The target was a STAS/SEC14 domain-containing protein from Adhaeribacter.

Target sequence: MSYKLNLTLVYSSEFIKIEADREQDYLLATWLQQPTSATFREQLQWVTDYALANHINKALFDIRERAYLEVVDQNWLMREIMPLFKENNLRFAYLISKTTLAAMDIFRIQAAVEANMPGKNQMELNTFLNKDEAINWLMQTR

Starting nanobody, numbered sequentially along the chain: QVQLQESGGGLVQAGGSLRLSCAASGSGVGVSRMGWYRQAPGKQREFVAISGYTWTKYAGSVKGRFTISRDNAKNTVYLQMNSLEPEDTAVYYCNVQNFNDQYWGQGTQVTVSA

Predicted structure:
């Protein structure tokens, strides 16, 4: 059964589009092209500030047009961003293309999530090729 | 439509303290970043401090003397100003940012007398 979302545009640039369904505490971040490291960190910090301020706990990251992250950016993400969501019980999904270079950073991030954060709230992460499947998984009752 | 209500300005002697407050309302949405700028007579408006949800940044001239904090449940940002100096005299403006959208308060006067 497809889940119906009522998305509102929050932000759009040549690199990223951010949409949200605030009644569902859901965010969709769609990367539109490959960013530089500086652009990636700047835009993701804004997404993070927004998500935390609006109590987002379900997120879909469509990274099909963001081919890769540099290792230093992966390290930054895991060190500086992911810990901010431990108490949010964040569930998030990557939507990837069949070409798999972006999947290398996904595996590192998934391994960090699965390494059992010892806190009471834990993040969930899955990766999908199909958007509807990602949304259905994100919206499952807990 | 974000509306900003500033308070806490006034007159204080050098070495004293003041606490500014700014409450954001009207949108029903939490704001991403909240902060303070100031403008002395005849000068350009300058950055003082800003708070993201979990991080803060200060202008060098106020670091160690001013502390920004926020109450996310109330969408309110505070600026605790300690060890005030006459050069801190300015109109202080609340600033709220969501990505490219910025909102400004009306300003509150802070006057530090020698």
């Amino acid at each position: 059964m497809s889940y119906k979302l009522n998305l509102t545009l929050v932000y759009s640039s040549e690199f990223i589009k951010i949409e949200a369904d605030r009644e569902q505490d859901y965010l969709l971040a769609t990367w539109l092209q490959q960013p530089t490291s500086a652009t990636f960190r700047e835009q993701l910090q804004w997404v993070t500030d927004y998500a935390l301020a609006n109590h987002i706990n379900k997120a879909l990251f469509d990274i099909r047009e963001r081919a890769y992250l540099e290792v230093v950016d992966q390290n930054w993400l895991m060190r500086e961003i992911m810990p901010l969501f431990k108490e949010n019980n964040l569930r998030f999904a990557y939507l990837i293309s069949k070409t798999t270079l972006a999947a290398m950073d996904i595996f590192r991030i998934q391994a960090a999530v699965e390494a059992n954060m010892p806190g009471k709230n834990q993040m969930e992460l899955n990766t999908f090729l199909n958007k509807d499947e990602a949304i259905n998984w994100l919206m499952q009752t807990r | 439509q974000v509306q900003l209500q500033e308070s806490g300005g006034g007159l204080v002697q050098a070495g004293g303290s003041l606490r500014l407050s700014c409450a954001a309302s009207g949108s029903g949405v939490g704001v991403s970043r909240m902060g303070w700028y100031r403008q002395a007579p005849g000068k350009q408006r300058e950055f003082v401090a800003i708070s993201g949800y979990t991080w803060t940044k200060y202008a060098g001239s106020v670091k160690g003397r001013f502390t920004i904090s926020r109450d996310n449940a109330k969408n309110t940002v505070y600026l605790q100003m300690n060890s005030l100096e006459p050069e801190d005299t300015a109109v202080y403006y609340c600033n709220v940012q969501n990505f490219n959208d910025q909102y400004w308060g009306q300003g509150t006067q802070v006057t530090v007398s020698a």

All structures were models, and the verdict on whether a mutation strengthened, weakened or maintained binding came from computation rather than measurement.

## Mutant R33→L

R33→L, in the binder's CDR1, ranked far lower than the starting design, which served as the template. The arginine had lain against W46 and formed a salt bridge with D49, both on one helix of the target. Leucine is shorter and uncharged, so it could not supply that ion pair, and the mutant yielded no reliable model of the complex.

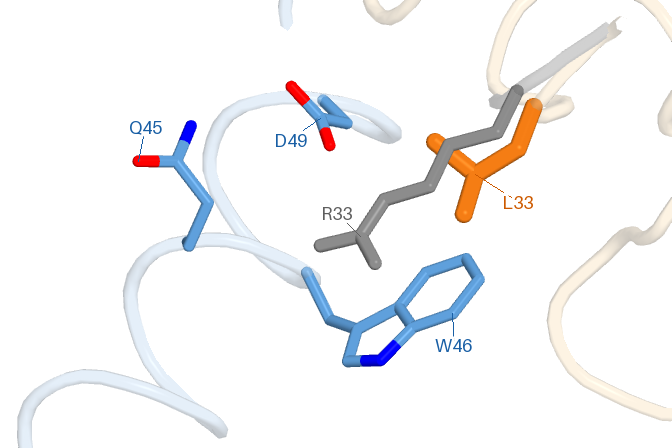
R33→L laid onto the template's pose near target Q45, W46 and D49, with the old side chain in gray, the new one in orange and target residues in blue. Each close-up shows one of several predicted models, with close polar atoms joined by dashes; some don't hold up in repeat predictions, and the text doesn't count them.

## Mutant F99→K

F99→K, in CDR3, was predicted to be strongly deleterious. The binder's phenylalanine had nestled among target V10, Y11 and I18, on strands, and W46, V47 and Y50, on a helix. The lysine mutant could not be placed with confidence, plausibly because a flexible, charged chain is a poor substitute for a flat ring in such nonpolar surroundings.

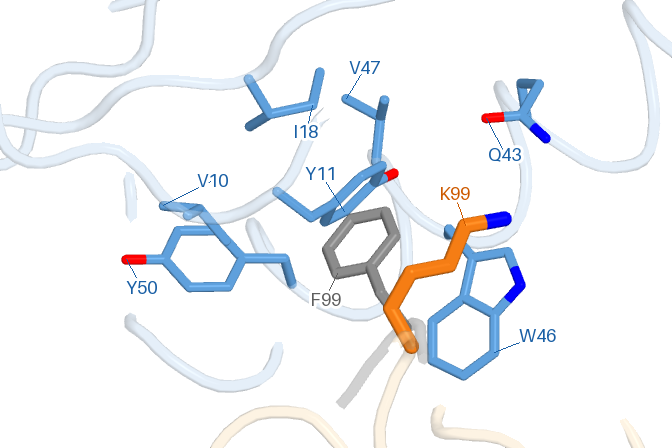
F99→K with target V10, Y11, I18, Q43, W46, V47 and Y50.

## Mutant F99→V

The F99→V mutant ranked much worse than the template. Valine kept the position hydrophobic, yet no dependable binding mode emerged. Its short, branched side chain probably could not span the distance from the target's strands to its helix as phenylalanine had, which suggested that nonpolar character alone was insufficient.

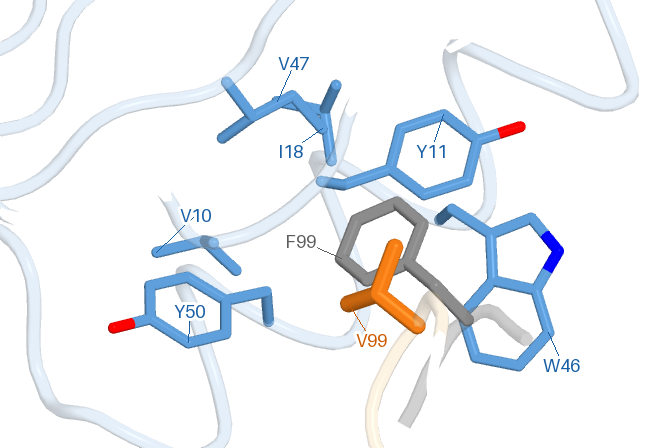
F99→V with target V10, Y11, I18, W46, V47 and Y50.

## Mutant G30→K

G30→K, in CDR1, ranked lower. The binder's glycine had made a backbone hydrogen bond to target N54, whereas lysine simply rested against that residue. The long side chain found no charged partner and may have been awkward to accommodate so close to the helix.

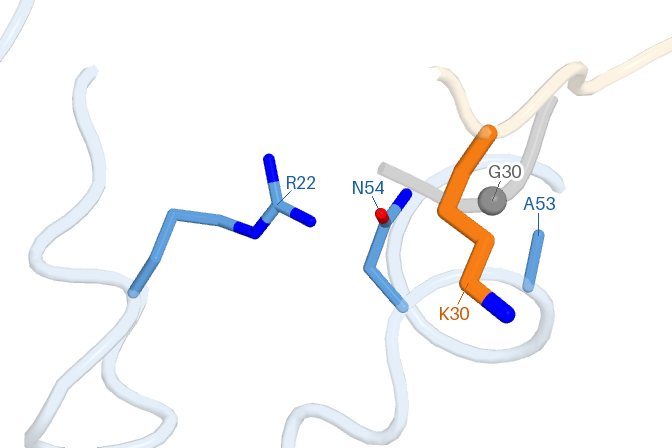
G30→K with target R22, A53 and N54.

## Mutant V31→W

V31→W, also in CDR1, was predicted to be neutral. Valine had only grazed target A53, while tryptophan lay against W46, Y50 and A53. Elsewhere, binder R33 gained a salt bridge to target E42, and binder Y53 met target D49.

In exchange, binder G30 lost its hydrogen bond to N54, and binder S32 lost contact with W46 and D49. The large ring seemed to trade one set of interactions for another, and the mutation was not kept.

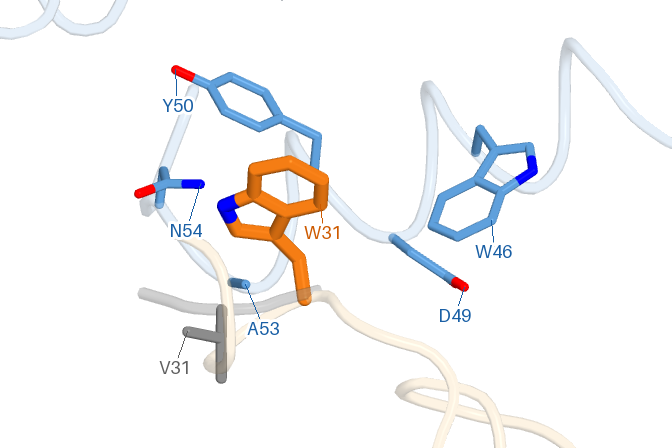
V31→W with target W46, D49, Y50, A53 and N54.

## Mutant G30→A

G30→A ranked about level with the template and was not adopted. The backbone hydrogen bond to target N54 disappeared, and alanine touched target Y50 instead. That bond was apparently replaceable, so its loss alone was unlikely to explain the lysine result.

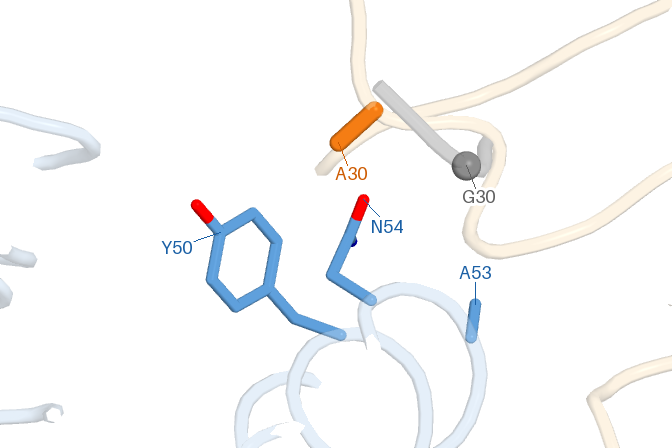
G30→A with target Y50, A53 and N54.

## Mutant G30→F

A large drop in rank followed G30→F. Where glycine had brought the binder's backbone up to target N54, phenylalanine left the arrangement of the complex uncertain. Taken with alanine and lysine, this suggested that position 30 had room for a methyl group but coped poorly with larger side chains.

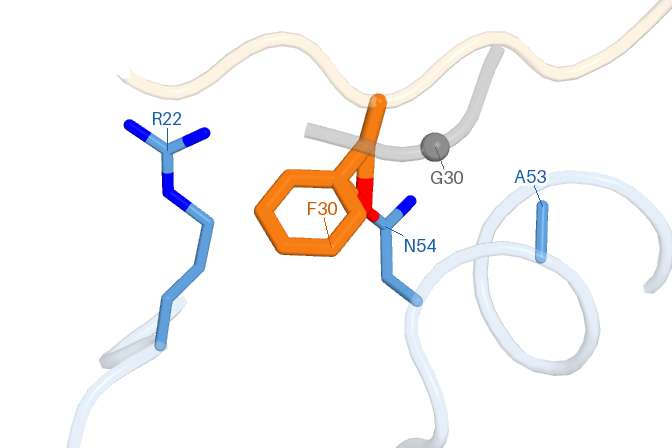
G30→F with target R22, A53 and N54.

## Mutant R33→I

R33→I was predicted to be highly deleterious. Like leucine, isoleucine offered a nonpolar surface that might have suited target W46, but nothing to pair with the carboxylate of D49. No trustworthy model resulted, so branching the side chain differently did not help.

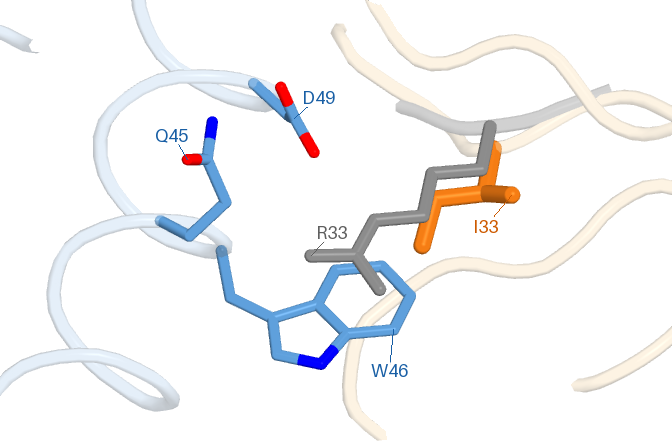
R33→I laid onto the template's pose, with target Q45, W46 and D49.

## Mutant G52→D

G52→D, in CDR2, ranked far below the template and gave no well-defined complex. The binder's glycine had been at the edge of contact with target D49. Aspartate would have brought both bulk and a like charge next to that carboxylate, and it might also have disturbed a backbone shape permitted by glycine. This single substitution could not separate those explanations.

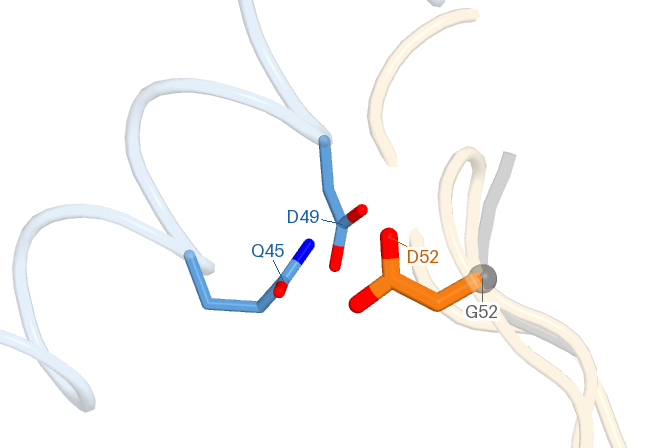
G52→D laid onto the template's pose, with target Q45 and D49.

## Mutant R33→K

The R33→K mutant ranked much lower. Lysine retained the positive charge, but the modelling did not settle on a credible complex. Arginine reaches farther, and its flat guanidinium group can donate several hydrogen bonds and lie against an aromatic ring. That geometry probably mattered for engaging target D49 and W46 at once.

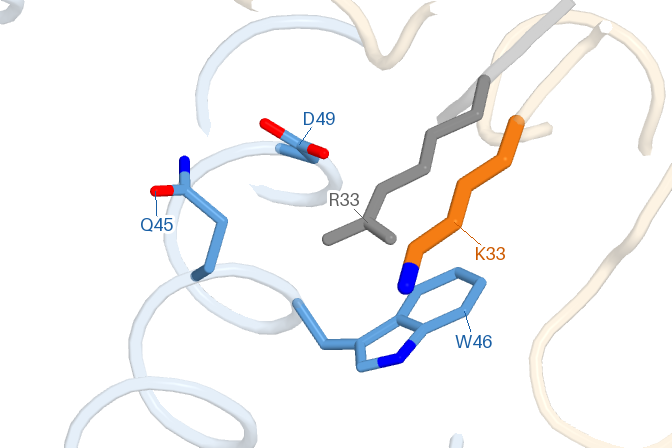
R33→K with target Q45, W46 and D49.

## Mutant F99→L

F99→L was predicted to be severely deleterious. Leucine comes closer than valine to the size of phenylalanine, but it too left the binder without a secure placement. The pocket, lined in part by the rings of target Y11, W46 and Y50, appeared to need the breadth or aromatic character of the original side chain.

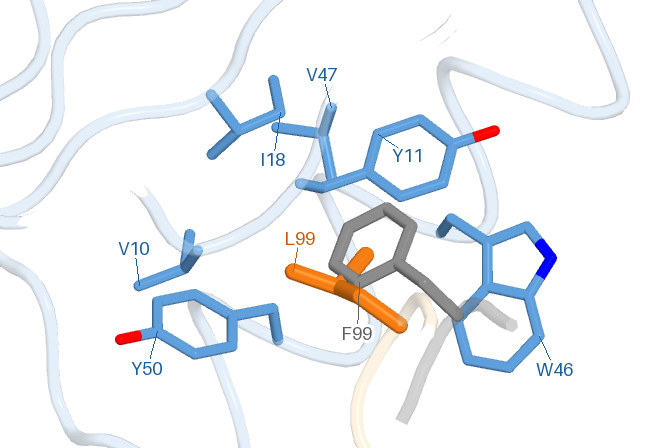
F99→L with target V10, Y11, I18, W46, V47 and Y50.

## Mutant R33→F

R33→F ranked far worse, with no convincing model of the bound state. A phenyl ring could in principle have stacked on target W46, but it could not replace the salt bridge to D49. Aliphatic, aromatic and cationic replacements had now all fared badly, pointing to a need for arginine's particular combination of shape and charge.

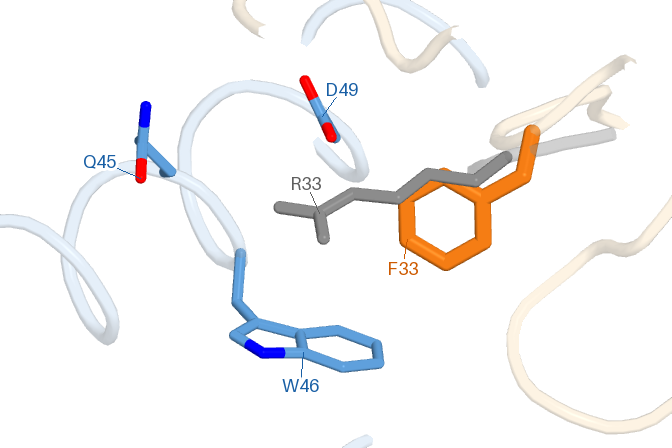
R33→F with target Q45, W46 and D49.

## Mutant V29→Q

V29→Q, in CDR1, ranked higher. Valine had made only glancing contact with target R22 and N54, whereas glutamine formed hydrogen bonds to R22 and Y50. A longer side chain ending in an amide, able both to donate and to accept hydrogen bonds, seemed better matched to this polar patch. The mutant became the template.

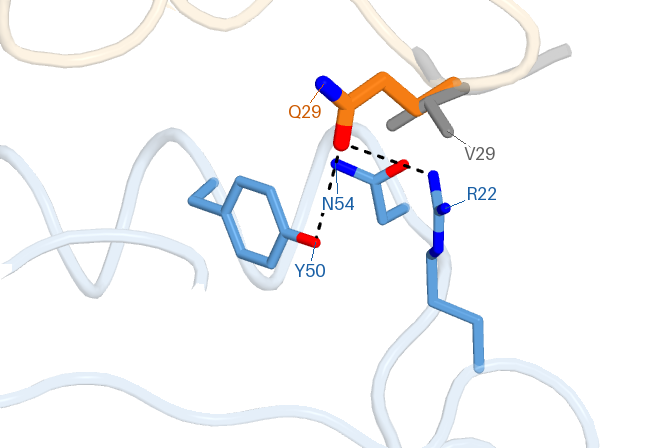
V29→Q with target R22, Y50 and N54.

## Mutant S32→A

On the template carrying Q29, S32→A was predicted to be beneficial. Serine had sat against target W46 and D49, and alanine kept both contacts while adding Y50. Binder Q29 also gained packing against R22, N98 against Y50, and F99 against V47.

The serine hydroxyl had shown no hydrogen bond to the target, so removing it may have spared the cost of burying a polar group and let the loops sit more snugly. This CDR1 mutation was carried forward.

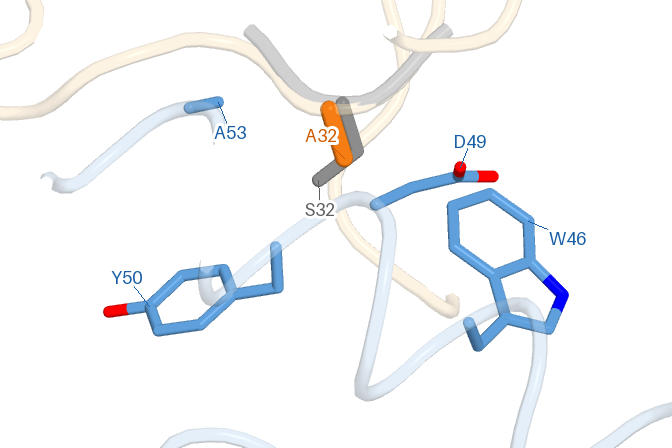
S32→A with target W46, D49, Y50 and A53.

## Mutant T54→Y

T54→Y, in CDR2, left the rank essentially unchanged. Threonine had touched L84, on a target helix, and tyrosine did the same without finding another partner. The extra aromatic surface apparently had little to offer here, and the template retained threonine.

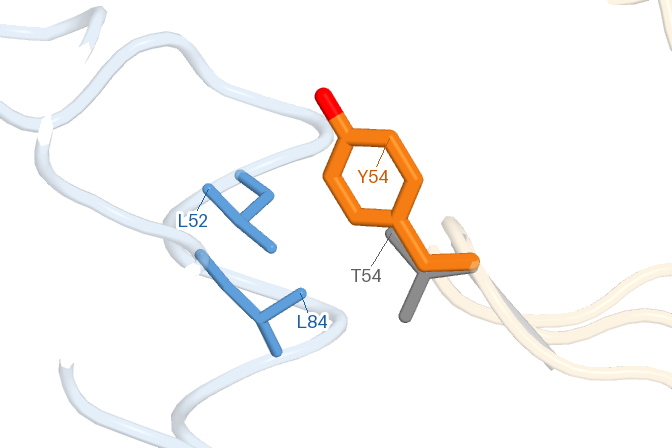
T54→Y with target L52 and L84.

## Mutant V31→F

V31→F ranked better than the V29→Q/S32→A template. Phenylalanine, like valine, merely brushed target A53. Meanwhile binder Q29 lost its packing against R22 and its hydrogen bond to Y50, and binder W55 lost contact with target Q45.

These contacts did not explain the gain. An effect on the shape of CDR1 was possible, although the neutral result for tryptophan on the earlier template argued against a simple preference for bulk. F31 joined the template.

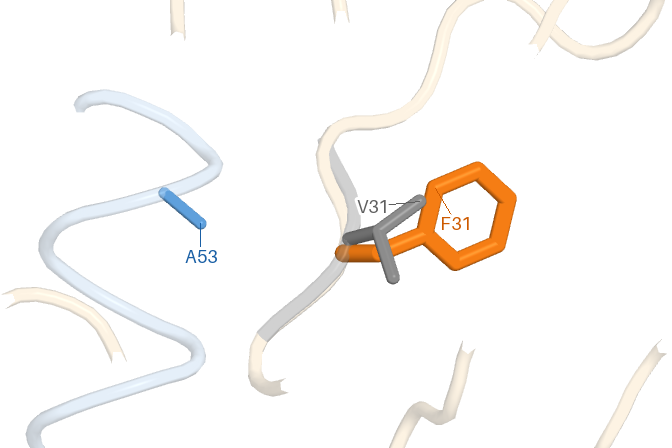
V31→F with target A53.

## Mutant F99→L on the updated template

Combined with V29→Q/V31→F/S32→A, F99→L ranked far lower than the template. This time the contacts could be compared: leucine still touched target V10, Y11, I18, W46 and Y50 but no longer reached V47, while binder W55 regained Q45. Keeping most of the same neighbors was evidently not equivalent to filling the pocket with a ring, and phenylalanine stayed.

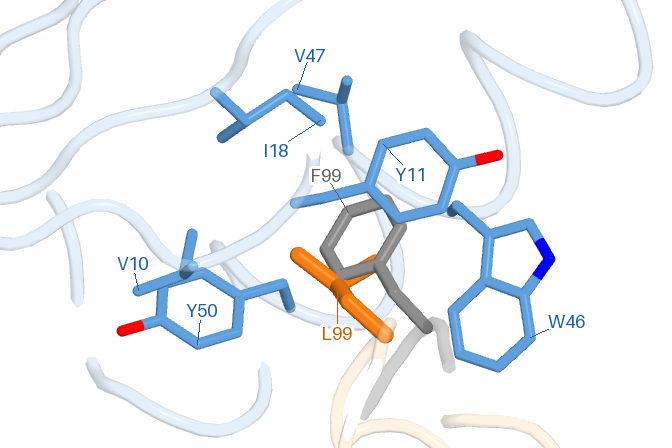
F99→L on the updated template, with target V10, Y11, I18, W46, V47 and Y50.

## The resulting design and the target's preferences

The best design was V29→Q/V31→F/S32→A, with all three mutations in CDR1. It ranked far higher than the starting nanobody, and its interface was predicted with confidence.

Final sequence: QVQLQESGGGLVQAGGSLRLSCAASGSGQGFARMGWYRQAPGKQREFVAISGYTWTKYAGSVKGRFTISRDNAKNTVYLQMNSLEPEDTAVYYCNVQNFNDQYWGQGTQVTVSA

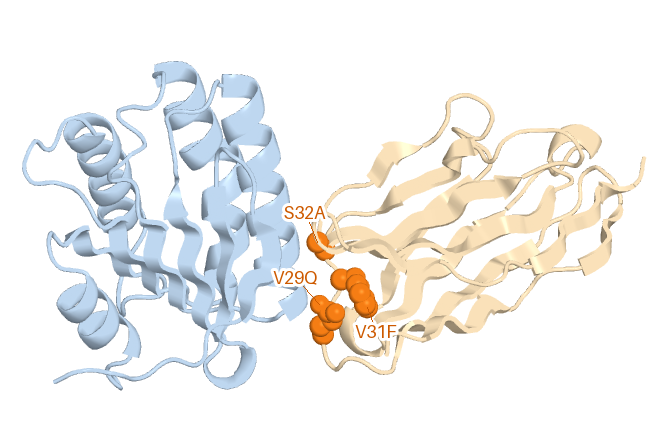
The whole final complex, with the target in pale blue, the binder in pale orange and side chains that differ from the start as orange spheres.

The predictions favored a binder built around two anchors. One was phenylalanine at position 99, filling the pocket formed by target V10, Y11, I18, W46, V47 and Y50. The other was arginine at 33, lying against W46 and pairing with D49.

In the final model, binder Q97, N98 and N100 supported these anchors by contacting target W46, Y50 and Y11, respectively. Binder Y53 and W55 hydrogen-bonded to D49, the former through its backbone, and Y53 also covered target L52 and A53. Of these supporting residues, none was tested by mutation.

Near the target helix, the predictions preferred small residues: glycine or alanine at binder position 30, alanine over serine at 32, and glycine over aspartate at 52. Glutamine was favored over valine at 29, although its bond to Y50 did not persist, and phenylalanine at 31 for reasons that remained unclear. Position 54 accepted either threonine or tyrosine against target L84.

The changes predicted to weaken binding, and so best avoided, were aliphatic or charged replacements for F99, any tested replacement for R33 including lysine, a large side chain at 30, and an aspartate at 52 beside the target's D49.